The binder, an 84-residue minibinder, laid its β-sheet across a patch of helix, strand and loop on NADH-quinone oxidoreductase subunit C from Apibacter, where acidic side chains sat among aromatic and aliphatic ones. Every structure and binding outcome here was computed, and none was measured.

Target sequence: MDNEYVSQLLKNKFEGEILRIYEPDGILTIEFKKEILLSLVKFIKQHEIKIDFLTDICGIHYPYHTQAELGVIYHLHSFSNNFRIRLKTFFSDNNPEIDSLTSIYKSANWQERETFDFYGIRFKGHPNLVRILNDETMKYHPLLKQYHLEDTTRTDKDDAMFGR

Starting binder: GGNNIVEIVKVIVDGDETFYFIRIEDERGRESYMRIRVVKDSDPLYYRIWVKLMDPEAIVTYPYRVRRSSLDEFLEWALKYYGN

The predicted pose of the binder on its target:
């Protein structure tokens, strides 16, 4: 399973809905229109790509990106194919909403609540979208701030540090 | 100096996964957040563990593979290393 195969597959399947394809640090990254989120994720999970693990859901805030100030970055993995994919979508901070992945990945439940709590992004269809750490009376979402335009930077750690 | 207040403020168990939400308070009283996600590995002796630094940018580590018997030591280390 390699990036070129998957990128061509997704371009063909979702023609016109894939906005950008690139590979920061070798990880296939797909920017897409938020309206296809459920179809896209269902497809890559059911296909022989077998994206069966939702690693993380990250909010992102670019306050100077007019009409695209907020976004969600999905980190996904196929352990059987040793393949990683990053899905990004951006939208206006005016009534920010996107479909919930809780119908597809159980782990989306708390991660979407985390993102809602800190960024104010609502996840349509989430069974219990309430704040986790911040009081419901709090008037703001603490991670809404000016961000760099770069993708999430990772600090790699050797996975053997405590594996003995 | 170098001694932020670092505390686990919520633990959520959801099936095979446990989420540790951590608040970090610096010397000026500013809050930042970390989350540790512990997932059962296919090898029953191990966990896979992701650390997420949520502020100022969301950064997620590659997974640590940690013996289940070492979970408490890993959590203590991670709070110290990523919290300061």
């Amino acid at each position: 399973m390699d990036n070129e195969y998957v990128s061509q597959l997704l371009k063909n399947k979702f023609e016109g809905e894939i906005l950008r394809i690139y590979e920061p640090d070798g990880i296939l990254t797909i920017e897409f229109k938020k309206e296809i989120l459920l179809s896209l994720v269902k497809f890559i999970k059911q296909h022989e790509i077998k994206i069966d693990f939702l690693t993380d859901i990250c909010g992102i805030h670019y306050p100077y990106h007019t009409q695209a100030e907020l976004g969600v970055i999905y980190h996904l993995h196929s352990f059987s194919n040793n393949f990683r994919i990053r899905l990004k979508t951006f939208f206006s901070d005016n009534n920010p909403e996107i479909d919930s992945l809780t119908s597809i990945y159980k782990s989306a439940n708390w991660q979407e609540r985390e993102t809602f709590d800190f960024y104010g992004i609502r996840f349509k269809g989430h069974p219990n979208l309430v704040r986790i750490l911040n009081d419901e009376t709090m008037k703001y979402h603490p991670l809404l701030k000016q961000y760099h335009l770069e993708d999430t930077t990772r600090t790699d750690k050797d996975d053997a540090m405590f594996g003995r | 100096g170098g001694n932020n207040i670092v505390e686990i403020v919520k633990v959520i168990v959801d099936g095979d996964e446990t989420f540790y939400f951590i608040r970090i308070e610096d010397e000026r009283g500013r809050e930042s957040y970390m989350r540790i996600r512990v997932v059962k590995d296919s090898d029953p002796l191990y966990y896979r563990i992701w650390v997420k630094l949520m502020d100022p940018e969301a950064i997620v580590t590659y997974p640590y593979r940690v013996r289940r018997s070492s979970l408490d030591e890993f959590l203590e280390w991670a709070l110290k290393y990523y919290g300061n």

In the starting model, binder R35 and K52 formed salt bridges with target D56 and E114, while binder R37 hydrogen-bonded to the target backbone at L54 and T55. Around them, the binder's hydrophobic side chains covered target F53, W110, F118, I132 and L133. Each mutation was made in the working design, the best binder up to that point.

The first design carried E57K, and its predicted binding was on par with the starting binder's. The loop glutamate had no steady target contact. The lysine landed near the like charge of target R154 and the pose shifted, with no net benefit, so E57 stayed.

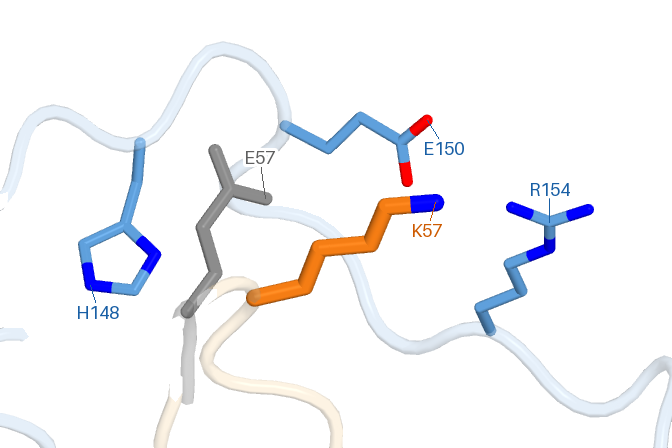
E57K near target H148, E150 and R154, with the old side chain gray, the new one orange and target residues blue. Throughout, dashed lines are the polar contacts of just the one model drawn; only those that persist from model to model count as bonds in the text.

With F19W, the binder was predicted to outperform the working design. Both rings lay against target W110 and Q111 from the second strand, though the pose moved. The larger indole probably covered that helical surface more fully. F19W was carried forward.

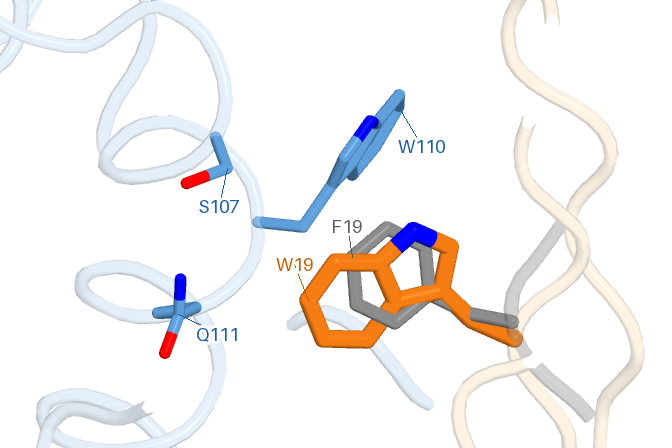
F19W with target S107, W110 and Q111.

The E31I variant looked like a better binder than the working design in the modelling. Neither side chain at this third-strand position touched the target steadily, so direct contacts did not explain the gain. The pose shifted, and isoleucine's preference for strands may have helped. E31I was kept as well.

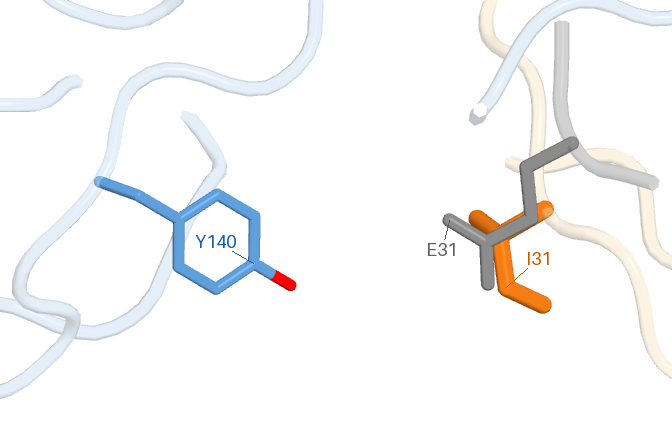
E31I with target Y140.

Carrying D55S, the binder was predicted to bind far better than the working design. The fourth-strand aspartate had only grazed target L143, E150 and R154, and the serine just brushed L143. As the binder resettled, its V9 met target L133 and its Y33 met N134, while its A58, V60 and Y62 lost their contacts. Removing a charge near target E150 may have allowed a better overall fit. The working design became F19W+E31I+D55S.

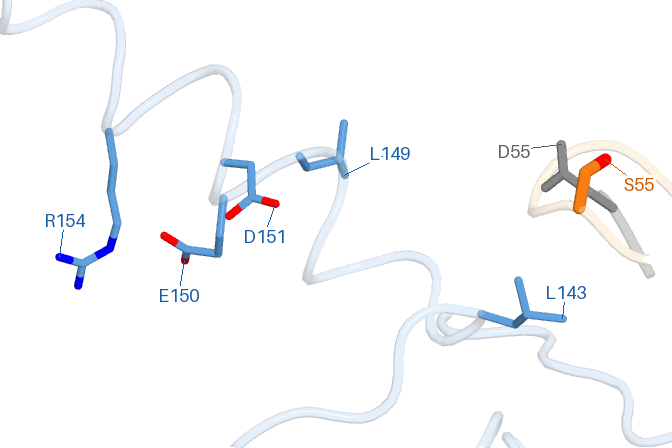
D55S with target L143, L149, E150, D151 and R154.

The computed outcome for E76I, against that working design, was a wash. This position in the binder's helix had no steady target contact with either residue. Binder I12 lost touch with target I132 at no evident cost, and the mutation was dropped.

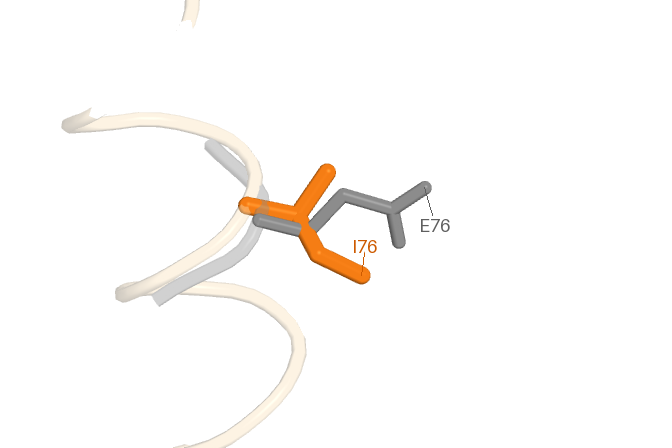
E76I, with no target residue close enough to draw.

Judged against the working design, R37K weakened predicted binding. From the third strand, the arginine had rested on target F53 and hydrogen-bonded to S107 and the backbone of L54 and T55. Lysine kept only the T55 bond. It retained the charge, but presumably could not replace the broad guanidinium group, which donates hydrogen bonds in several directions.

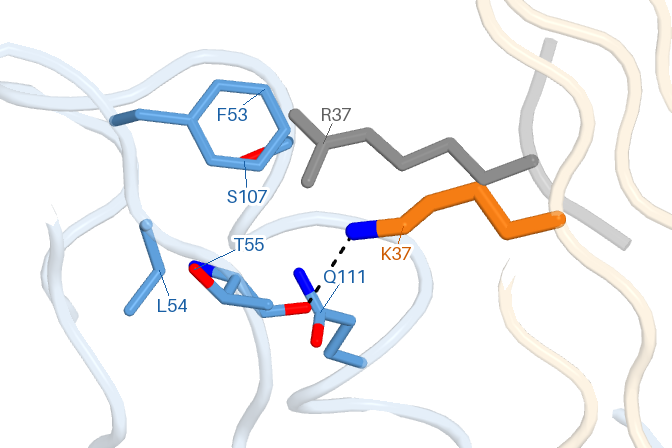
R37K with target F53, L54, T55, S107 and Q111.

Next came D14E, with predicted binding level with the working design's. The first-strand aspartate had touched target K106 and W110, forming a salt bridge with the former and a hydrogen bond with the latter. Glutamate lost the salt bridge but kept the rest, which suggested the ion pair was dispensable. D14 was retained.

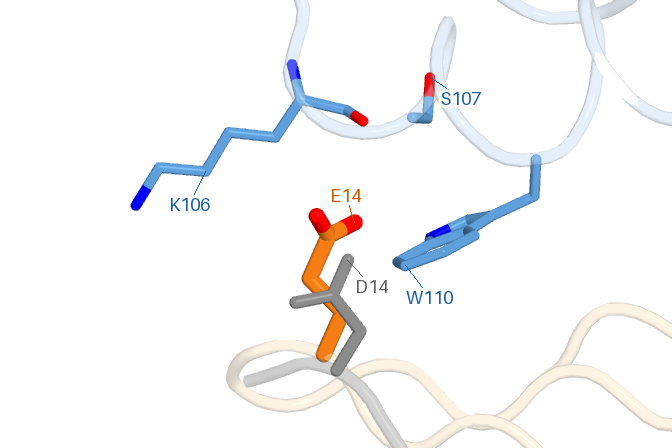
D14E with target K106, S107 and W110.

The binder with M54Q matched the working design in the predictions. The fourth-strand methionine had lain against target E114 and F118. Glutamine stayed on F118 and hydrogen-bonded to E114, apparently an even trade of nonpolar contact for polar, so methionine remained.

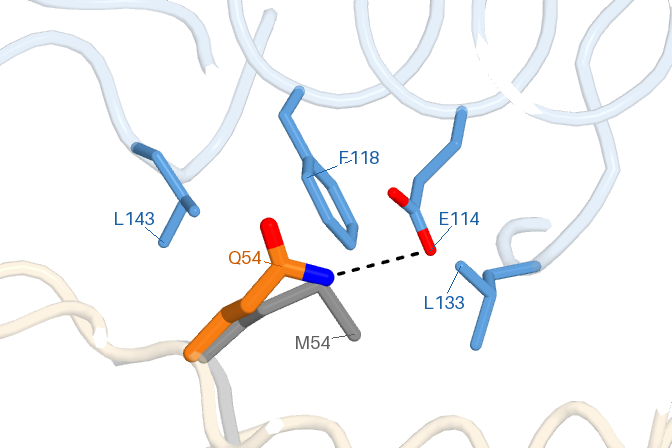
M54Q with target E114, F118, L133 and L143.

The K52R variant looked like a far worse binder in the calculations. Like the fourth-strand lysine, arginine formed salt bridges with target D56 and E114 and a hydrogen bond to the I57 backbone. However, it lost the lysine's snug fit against D56, and binder T61 lost its hydrogen bond to that residue. The bulkier head may have fitted poorly here, although the contact changes were modest for so large a drop.

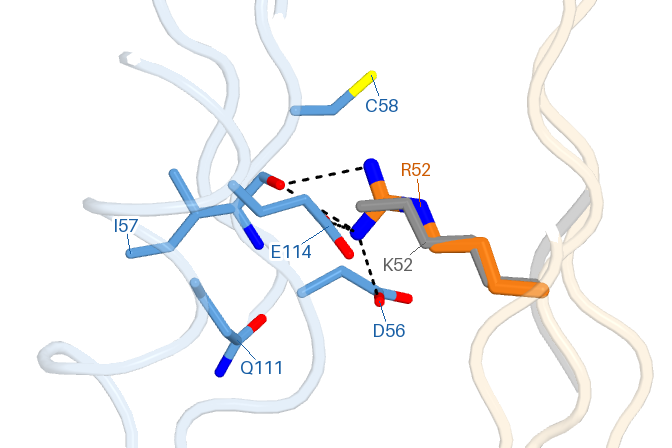
K52R with target D56, I57, C58, Q111 and E114.

Carrying E17P, the binder was expected to bind far worse than the working design. The second-strand glutamate had only skimmed target F53 and S107, and proline made no steady contact. The pose shifted, with binder V11 and F21 meeting target W110, I12 leaving it, and K10 leaving target I132. Proline lacks a backbone NH and fits poorly in strands, so the likely cause was a distorted sheet.

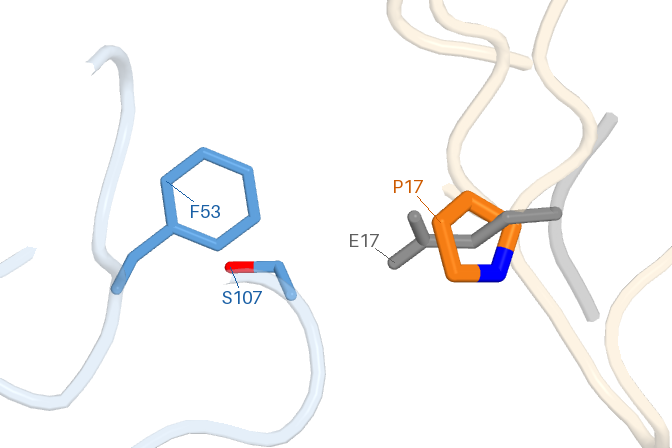
E17P with target F53 and S107.

For I22T, the predicted result was neither a gain nor a loss. Both residues at this second-strand position made only glancing contact with target L133. Threonine is also β-branched and probably suited the strand about equally well. The pose moved, but I22 was kept.

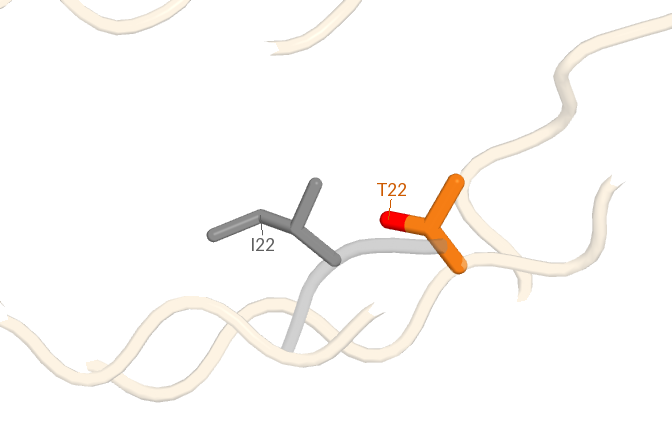
I22T, with no target residue near enough to show.

Relative to the working design, D14F sharply reduced computed binding. Phenylalanine still touched target K106 and W110, but made neither the salt bridge nor the hydrogen bond. Binder R37 also lost its bond to target S107. Since D14E had given up the salt bridge and the S107 bond without penalty, the missing W110 hydrogen bond or the ring's bulk was the likelier cause.

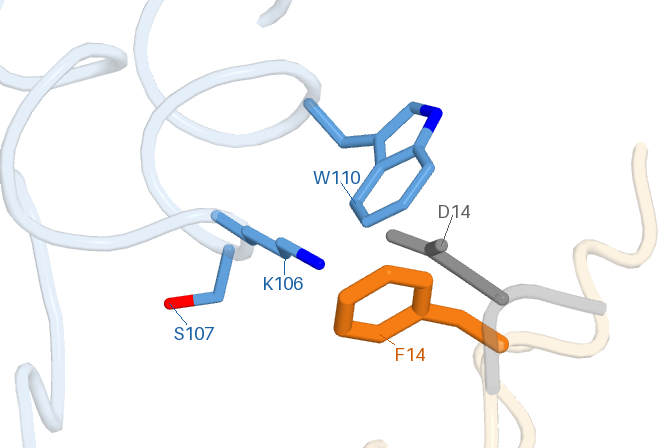
D14F with target K106, S107 and W110.

In the M54E design, predicted binding was weaker than the working design's. Glutamate kept the methionine's contact with target F118 and reached L143, but put a negative charge beside target E114, and the pose shifted. Because the similarly shaped, neutral glutamine had been tolerated, repulsion was the most plausible explanation.

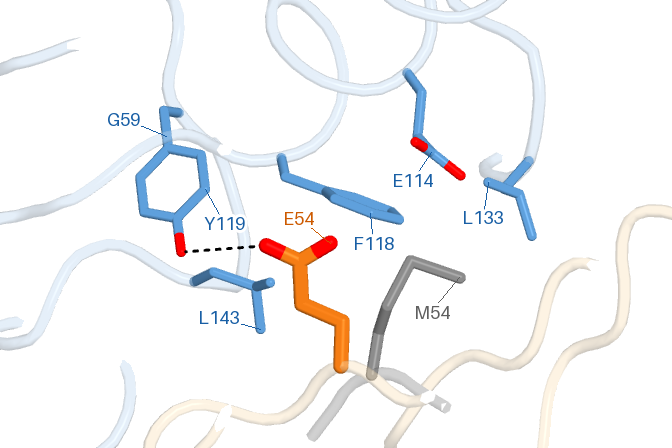
M54E with target G59, E114, F118, Y119, L133 and L143.

With G15N, the modelled binder performed about as well as the working design. The loop glycine had hardly reached target K106. Asparagine settled against it, but neighbouring binder D14 stopped doing so. One contact seemed simply to replace another, and glycine stayed.

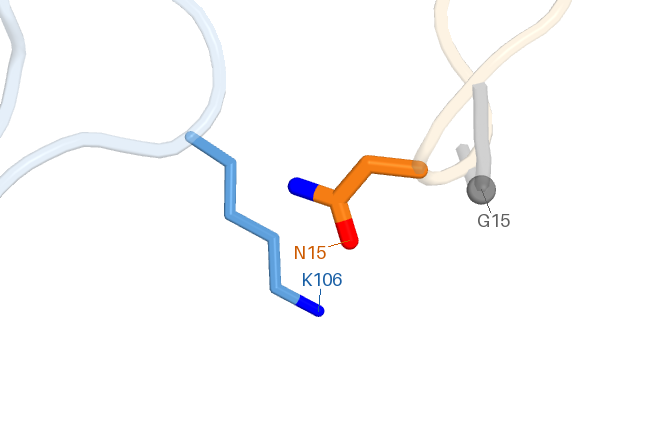
G15N with target K106.

The R37N variant looked far worse than the working design in predicted binding. Asparagine kept the hydrogen bond to the target T55 backbone, but lost the arginine's contacts with F53, L54 and S107. Binder W50 also left target F53, and binder D14 lost its bond to target W110. Lysine had kept the same T55 bond at a smaller cost, so length and positive charge probably both mattered.

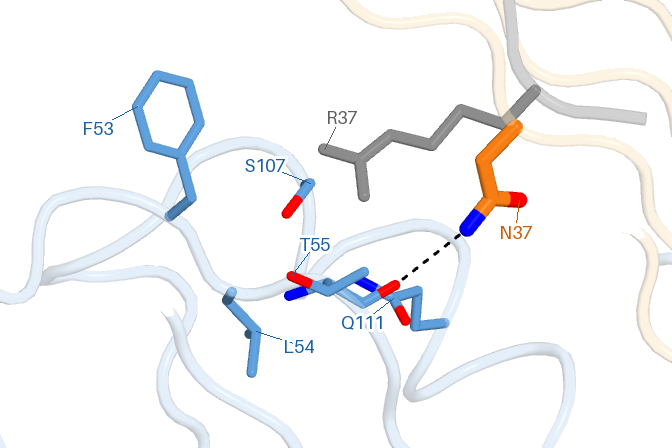
R37N with target F53, L54, T55, S107 and Q111.

Carrying R37L, the binder was predicted to bind far worse than the working design. Leucine made no steady target contact, the pose shifted, and binder W50 lost target F79. A new backbone hydrogen bond between binder D14 and target K106 did not compensate. A short nonpolar side chain had nothing to offer the polar groups that arginine had engaged.

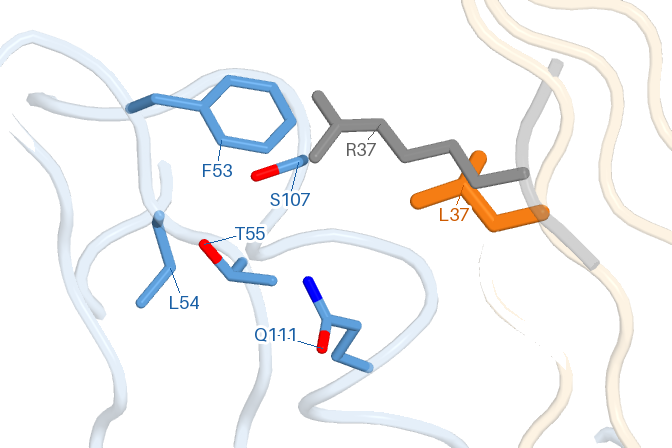
R37L with target F53, L54, T55, S107 and Q111.

The best design overall was therefore F19W+E31I+D55S, with a confidently modelled interface and far better predicted binding than the starting binder.

Final binder: GGNNIVEIVKVIVDGDETWYFIRIEDERGRISYMRIRVVKDSDPLYYRIWVKLMSPEAIVTYPYRVRRSSLDEFLEWALKYYGN

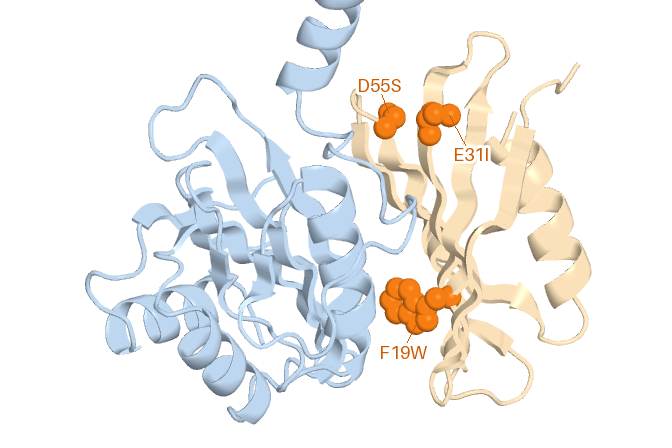
The whole final complex, with the target pale blue, the binder pale orange and side chains that differ from the start as orange spheres.

For this target, the predictions favored a precise polar centre. Binder position 37 needed arginine to reach target F53, S107 and the L54 and T55 backbone. Position 52 preferred lysine to arginine at target D56 and E114, a pair also engaged by the untested binder R35. Position 14 accepted either acid, each hydrogen-bonding to target W110, and position 54 accepted methionine or neutral glutamine against target F118.

Around that centre, the models favored tryptophan at binder position 19 against target W110 and Q111, along with isoleucine at 31 and serine at 55, both of which seemed to act indirectly. Binder I12, F21, Y33 and W50 supplied further hydrophobic contact but were never varied. The predictions argued against an acid at 54, phenylalanine at 14, proline in the strand at 17, and any assumption that lysine and arginine are interchangeable.